The target is a virulence factor from Macrococcus, possibly just one domain of it.

Target sequence: MHEVCYAGSSNGGYPGIKAKEDRIQQALNDAKKAEQAFNEAYRMTKELVSFIEGSEWHGEYKESVYNMINIMASFQGDLNGAISEHVEAIDALYQSLSEYDALSITQAVRGVNV

Starting minibinder: MAKKKKKKKKKKKEKKKIAEKKKLKKLLLKWLDKMEEGMTIIIRVLDEIIDASDDDDDDEVTKSAKKNKKKIKDKKDAQDDLKALVDEILKV

A model of the two together, with the target as the first chain:
Amino acid sequence: MHEVCYAGSSNGGYPGIKAKEDRIQQALNDAKKAEQAFNEAYRMTKELVSFIEGSEWHGEYKESVYNMINIMASFQGDLNGAISEHVEAIDALYQSLSEYDALSITQAVRGVNV
Amino acid sequence: MAKKKKKKKKKKKEKKKIAEKKKLKKLLLKWLDKMEEGMTIIIRVLDEIIDASDDDDDDEVTKSAKKNKKKIKDKKDAQDDLKALVDEILKV
Repeated sequence: MHEVCYAGSSNGGYPGIKAKEDRIQQALNDAKKAEQAFNEAYRMTKELVSFIEGSEWHGEYKESVYNMINIMASFQGDLNGAISEHVEAIDALYQSLSEYDALSITQAVRGVNV
Repeated sequence: MAKKKKKKKKKKKEKKKIAEKKKLKKLLLKWLDKMEEGMTIIIRVLDEIIDASDDDDDDEVTKSAKKNKKKIKDKKDAQDDLKALVDEILKV
């Protein structure tokens, strides 16, 4: 079991806050994985354009492929917007929970140091 | 000899076009698979946010997560239309 990524963090004294923090941190990590998948898709879009520009394709066939890529780029733009919005929301929530947890530690006298 | 050389050149050109279509189709389908992977992950993230807010199920974060979950599901359903379009345009 690999834990204690924040060495020196003594965790808050409130189990409910710690449980919510863990869930939000996991959601943030998953959102970053989603961003990585979308970034890979973006690189593939560049590869698609380069492939078509190097091809001998003409006319309606080339136009149909470009239209399909434009539809995919629009999808990618919409998804990037949606994921960025949620990453910001999750990060803000995590920062609020972390500040609350730090305040609770400061006010509380702890009997055990970690 | 000219007929044989012209026929061989035409056949080679046709094979190159087929290979280019297959490469593009694989790249586009792989692109769509990566987008679907990302949408599946973000839907799971939204479900985690909704589940974590059970006690505060009427807050703005929970409402936003539910709204965006529906939005992303609609985009995921549109993926099937895009896959069909790729198959149709790049049919070999």

All structures and binding changes described here are predictions, and none has been measured.

Is the pair of binder mutations Leu27→Val and Ser64→Asp predicted to weaken binding? No, binding looks unaffected. In the binder's first helix, Leu27 lies against the target's Glu47 and Leu48, and the shorter valine keeps only Leu48. In the second helix, position 64 only grazes the target's His86 with either side chain. Neither mutation is kept.

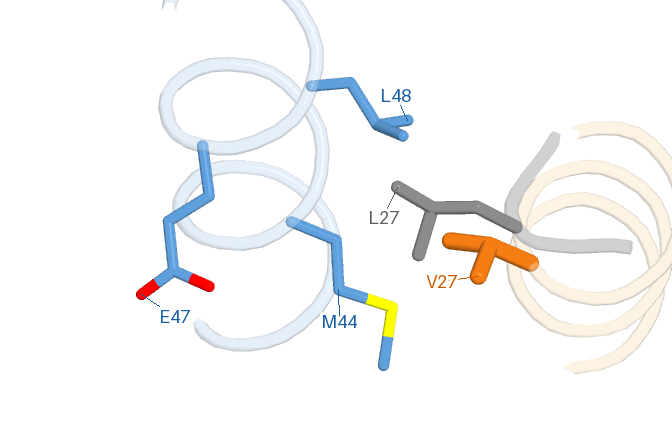
Binder Leu27→Val near target Met44, Glu47 and Leu48, with the old side chain gray, the new one orange and target residues blue. Here and below, any dashes link polar atoms that lie close in one sampled model; the description keeps to bonds found in a majority of the models.

How does a Glu20→Gln variant compare with the starting design in predicted binding? It is roughly level. Glutamine still rests on the target's Phe51 and Trp57 but loses the glutamate's hydrogen bond to Trp57. Neither that bond nor the negative charge seems essential, and Glu20 stays.

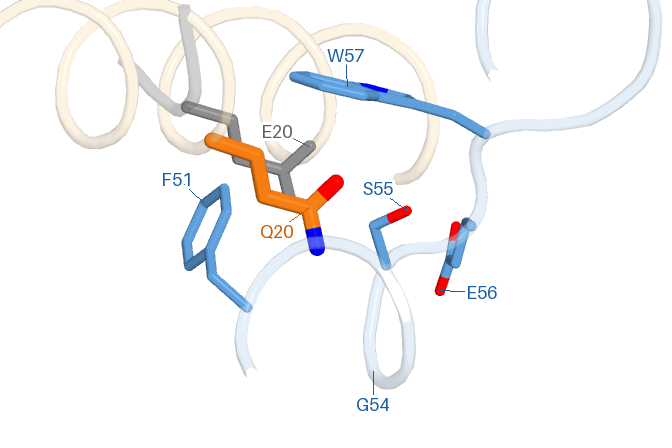
Binder Glu20→Gln beside target Phe51 and the stretch from Gly54 to Trp57.

Would the binder be expected to bind better or worse after Lys17→Gln? Neither; it should be similar. Lys17 has no steady partner on the target, and glutamine only brushes the target's Trp57. With little to gain or lose at this edge of the interface, the lysine remains.

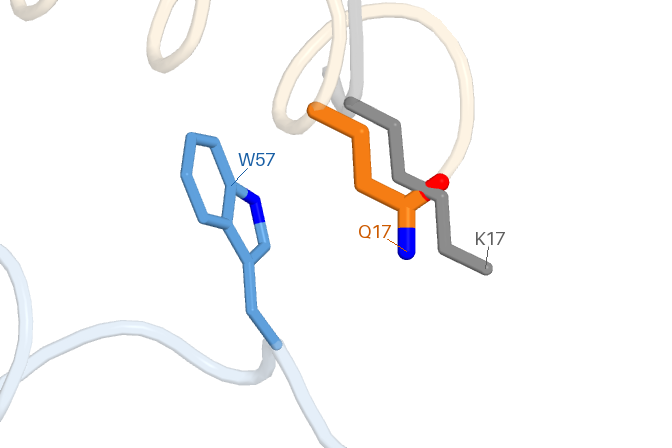
Binder Lys17→Gln with target Trp57.

In what direction, if any, would Leu24→Phe move predicted binding? Upward. Leu24, in the first helix, sits among the target's Leu48, Phe51, Trp57 and Val65. Phenylalanine keeps these neighbors and also reaches the target's Ile52 and Ile69. The likely explanation is that leucine leaves room in a hydrophobic pocket, which the larger ring fills. Phe24 is carried forward.

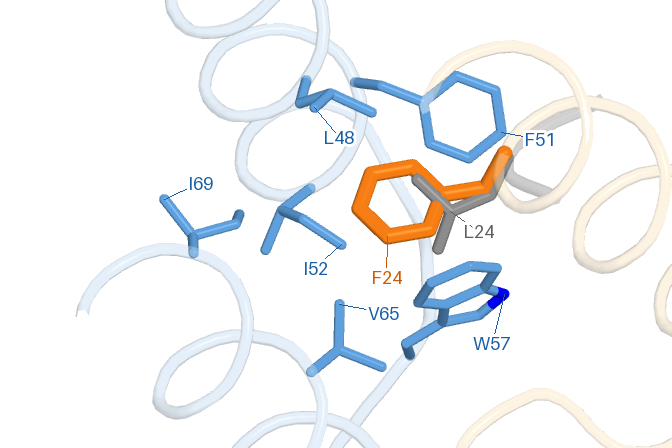
Binder Leu24→Phe among target Leu48, Phe51, Ile52, Trp57, Val65 and Ile69.

Does Asn68→Phe, in the second helix, compromise binding in the model? Yes, it does. Asn68 hydrogen-bonds to the target's Glu85 and His86, whereas phenylalanine can only lean on His86. Contacts also disappear elsewhere, including that of binder Val45 with target Ile90. In this setting, the ring apparently does not make up for the polar bonds it removes, so this trial leaves Asn68 in place.

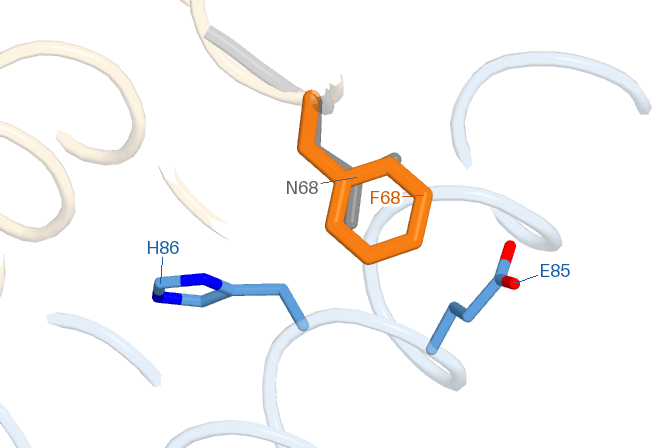
Binder Asn68→Phe beside target Glu85 and His86.

Is an Asp51→Thr variant predicted to be a stronger binder than the best design so far? No, it is equivalent. In this design Asp51 is only just within reach of the target's Arg23, as is the threonine. So loose a charge pairing probably contributes little, and the mutation is dropped.

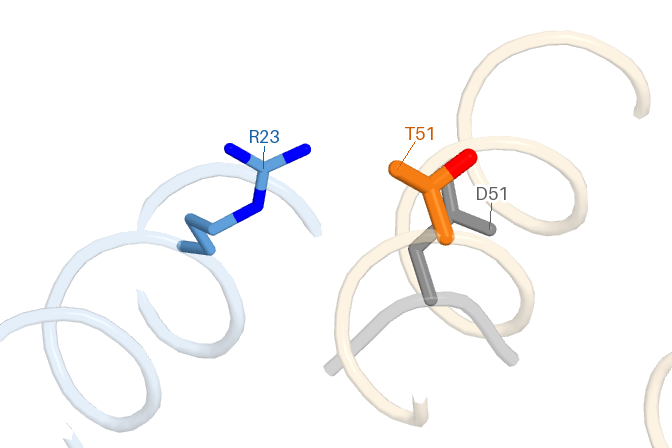
Binder Asp51→Thr near target Arg23.

Is Trp31→Met expected to weaken binding? No, it strengthens predicted binding by a large margin. Trp31, midway along the first helix, contacts the target's Ala41, Met44, Met72 and Gln76 and donates a hydrogen bond to the backbone of Ala41. Methionine gives up that bond and Gln76, keeps the other packing and adds the target's Leu48. A slim, flexible, nonpolar chain may fit this space between the target's helices better than a rigid double ring. Met31 joins Phe24 in the best design so far.

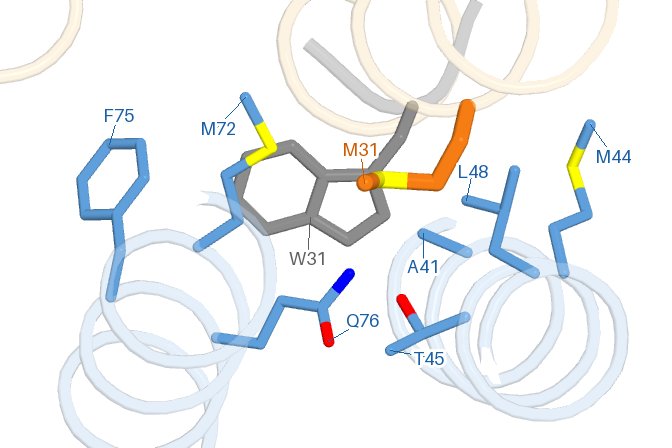
Binder Trp31→Met among target residues including Ala41, Met44, Leu48, Met72 and Gln76.

Where does an Ala65→Ser variant stand against the best design so far in predicted binding? About level. Both small side chains merely skim the target's His86 from the second helix, and serine's hydroxyl finds no hydrogen bond across the interface. Ala65 stays.

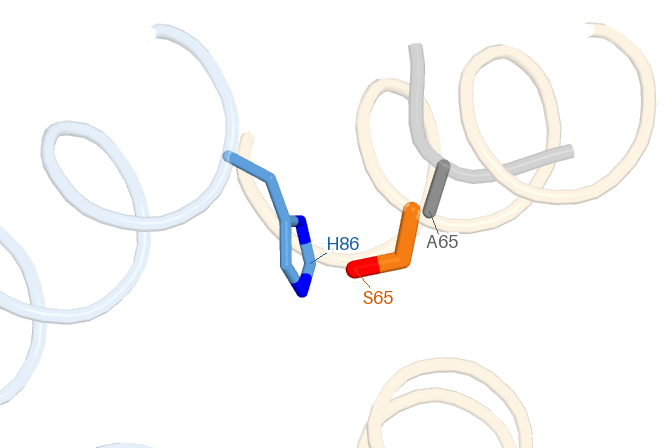
Binder Ala65→Ser near target His86.

Should predicted binding be better or worse after Arg44→Val? Neither. The binder's Arg44 forms a salt bridge with the target's Asp30, and valine has no lasting contact at all. Salt bridges exposed to water often add little net stability, which could explain why this one is dispensable. The mutation is not adopted.

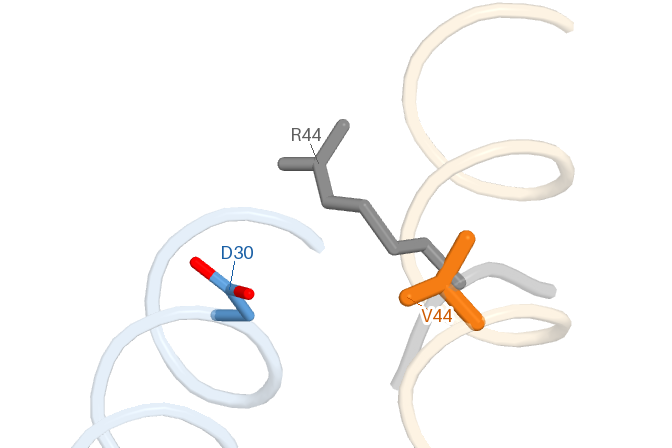
Binder Arg44→Val with target Asp30.

Which way, if at all, would Met31→Lys move predicted binding? Downward. Lysine touches the same target residues as methionine, namely Ala41, Met44, Leu48 and Met72, and adds hydrogen bonds to Thr45 and the Ala41 backbone. The probable cost is placing a charge in largely nonpolar surroundings. Tryptophan and lysine both form hydrogen bonds here and both trail methionine, which suggests that nonpolar fit matters more. Met31 is retained.

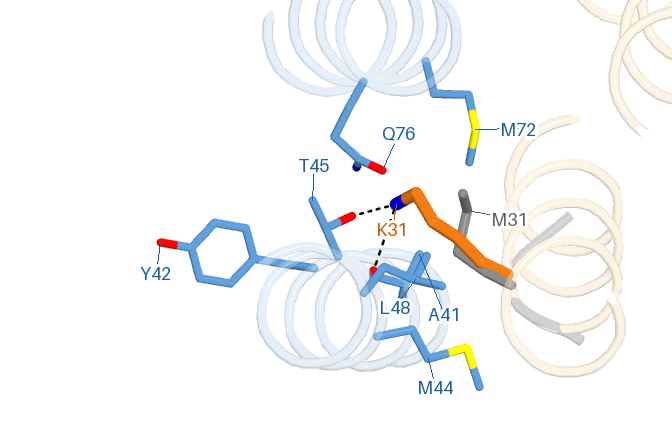
Binder Met31→Lys among target residues including Ala41, Met44, Thr45, Leu48 and Met72.

Does Ser64→Ala compromise predicted binding? No, binding is intact. The serine has only a glancing contact with the target's His86, while the alanine variant makes a backbone hydrogen bond to it. That bond brings no evident benefit, and Ser64 stays.

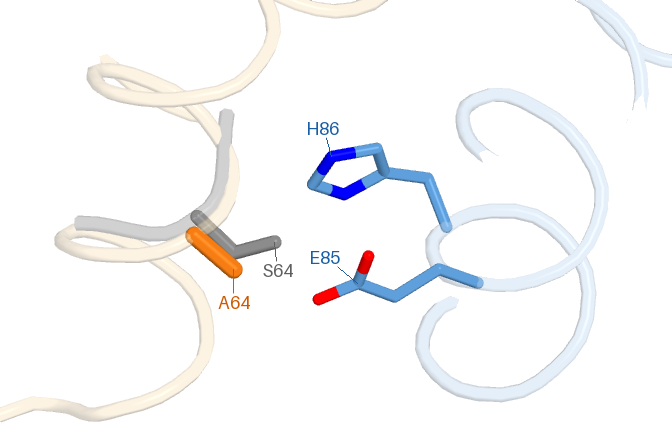
Binder Ser64→Ala near target Glu85 and His86.

Would a Lys21→Thr variant be expected to bind more strongly than the best design so far? No, about equally. Lysine's long chain lies against the target's Trp57 and Tyr61, and threonine replaces this packing with a hydrogen bond to Tyr61. Nearby, the binder's Lys16 gains a salt bridge with the target's Glu56. These gains and losses may offset each other, and Lys21 remains.

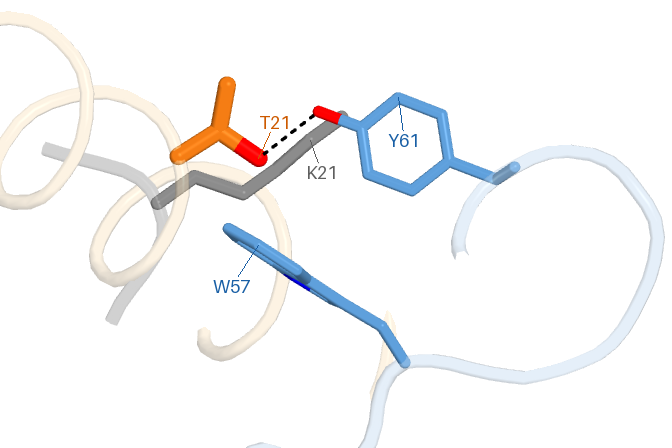
Binder Lys21→Thr beside target Trp57 and Tyr61.

Does the model suggest that Met39→Phe weakens binding? No, it strengthens it. Both side chains reach from the first helix to the target's Phe38, Phe75 and Leu79, so the list of neighbors does not explain the gain. A broad, flat ring may simply sit more snugly against this aromatic patch. Phe39 is carried forward with Phe24 and Met31.

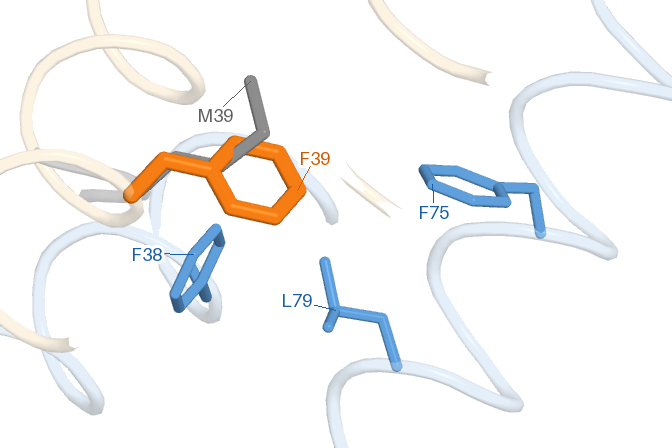
Binder Met39→Phe against target Phe38, Phe75 and Leu79.

How does a variant with both Ile42→Glu and Asn68→Phe compare with the best design so far in predicted binding? It comes out ahead. Ile42 contacts the target's Ala31, Ala34 and Ile83; glutamate keeps only Ile83 but hydrogen-bonds to the target's His86. Phe68 packs against His86 and also reaches the target's Ala82. Farther away, binder Asp56 gains a salt bridge with target Lys20.

Asn68→Phe alone lowered predicted binding in an earlier design. By now, however, Asn68 has no hydrogen bonds to the target left to lose, and Glu42 may supply the polar partner for His86 that a ring cannot. Since the pair is not separated in this design, neither mutation can take the credit. Both are kept.

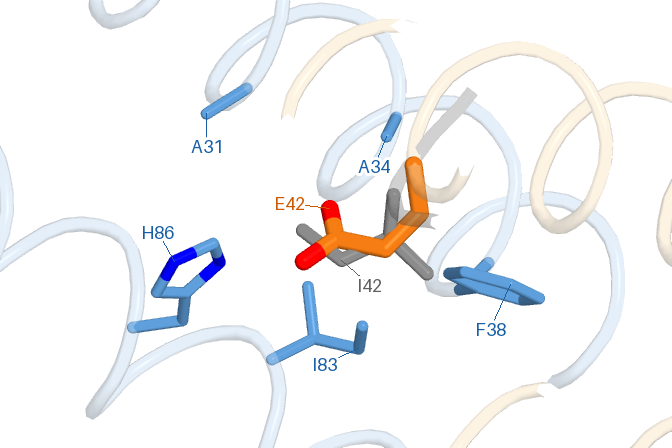
Binder Ile42→Glu among target Ala31, Ala34, Phe38, Ile83 and His86.

Would Glu20→Gln, applied to this updated design, make predicted binding better or worse? Neither, as before. Glutamine again loses the hydrogen bond to the target's Trp57, but it keeps one to the Glu56 backbone and still packs against Phe51, Ser55 and Trp57. The two similarly shaped side chains seem interchangeable here, and Glu20 stays.

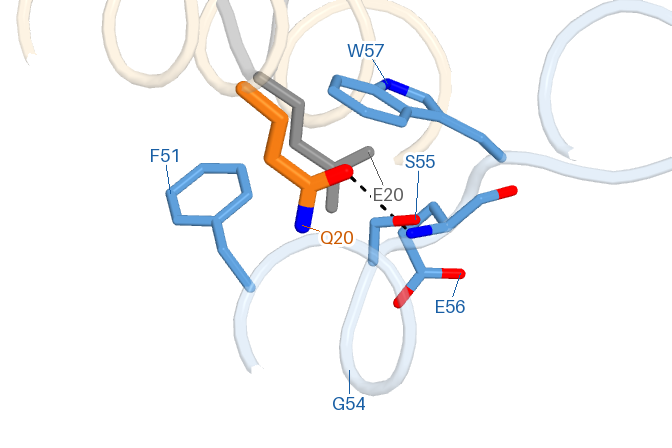
Binder Glu20→Gln with target Phe51, Ser55, Glu56 and Trp57.

In what direction, if any, would Glu48→His together with Leu82→Phe shift predicted binding? It stays put. Glu48 only skirts the target's Arg23 and Ala27, and histidine makes no stable contact. In the second helix, Phe82 adds the target's Met68 to leucine's contact with Met72, while binder Asp56 loses its salt bridge to target Lys20. The extra hydrophobic contact yields no net gain in this pairing, and neither mutation is kept.

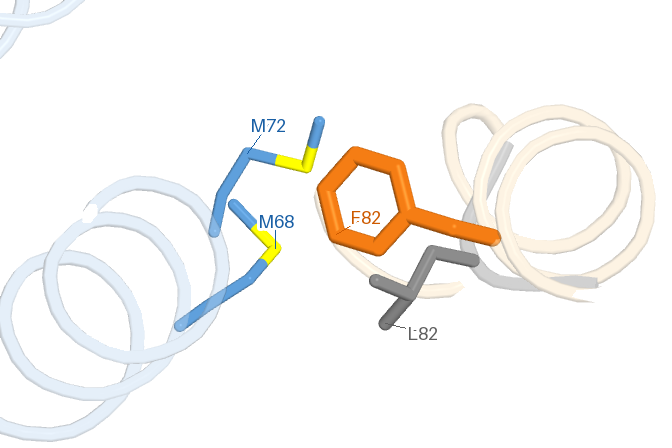
Binder Leu82→Phe beside target Met68 and Met72.

Do Lys17→Gln and Ile41→Leu together compromise predicted binding? No, it holds steady. Position 17 remains at the fringe, near the target's Trp57. Leu41 keeps isoleucine's contacts with the target's Lys33 and Ala34 but loses Asp30. This partly polar surface appears to tolerate either shape, and both mutations are set aside.

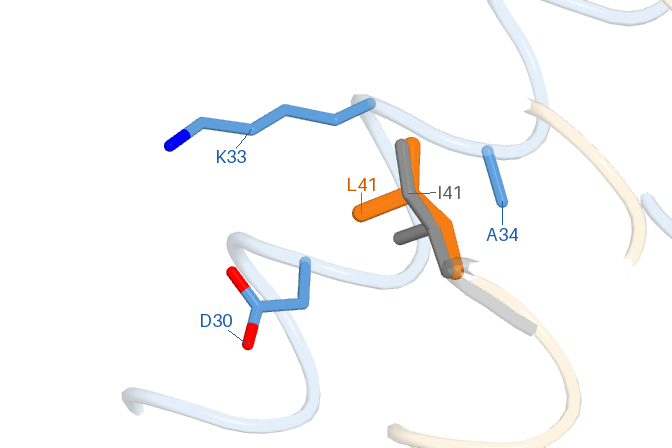
Binder Ile41→Leu beside target Asp30, Lys33 and Ala34.

Is a Lys75→Met variant a stronger predicted binder than the best design so far? No, they are equivalent. The binder's Lys75 rests on the target's Phe75, and methionine also reaches the target's Leu79. Lysine's hydrocarbon stem may already provide most of the useful packing, so it stays.

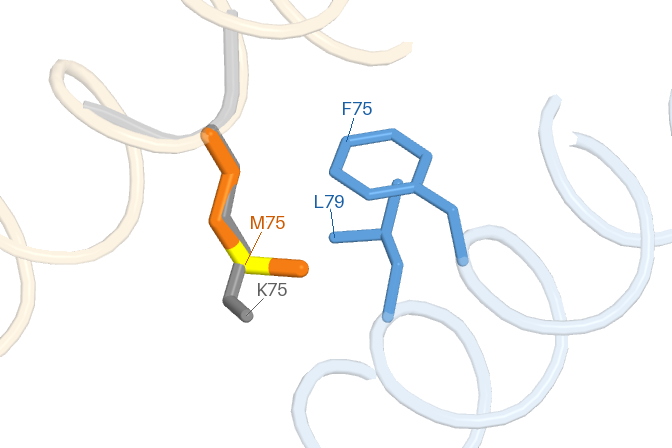
Binder Lys75→Met beside target Phe75 and Leu79.

The best design overall carries Leu24→Phe, Trp31→Met, Met39→Phe, Ile42→Glu and Asn68→Phe. Its interface is modelled with confidence, and its predicted binding is far better than that of the starting design.

Final sequence: MAKKKKKKKKKKKEKKKIAEKKKFKKLLLKMLDKMEEGFTIEIRVLDEIIDASDDDDDDEVTKSAKKFKKKIKDKKDAQDDLKALVDEILKV

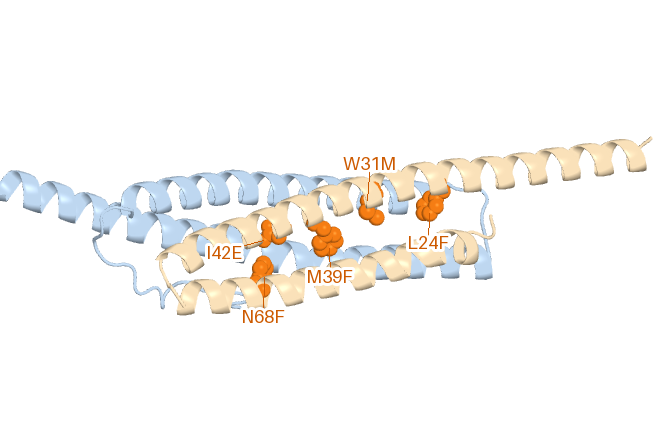
The final complex, with the target pale blue, the binder pale orange and the side chains that differ from the start as orange spheres.

Against this target, the predictions favor well-fitted hydrophobic side chains along the binder's first helix. Position 24 does best with an aromatic ring that reaches the target's Ile52 and Ile69. Position 31 prefers flexible, uncharged methionine against the target's Ala41, Met44 and Leu48, and position 39 prefers phenylalanine against the target's Phe38, Phe75 and Leu79. Around the target's His86, the favored arrangement pairs a hydrogen-bonding glutamate at binder position 42 with phenylalanine at 68.

The predictions argue against bulky tryptophan or charged lysine at binder position 31, and against removing hydrogen bonds to the target's Glu85 and His86 without a replacement. The substitutions tried at more peripheral binder positions, such as 17, 20, 21, 44, 51, 64 and 65, barely alter predicted binding, so filling the hydrophobic sites looks more rewarding than adjusting polar contacts at the rim.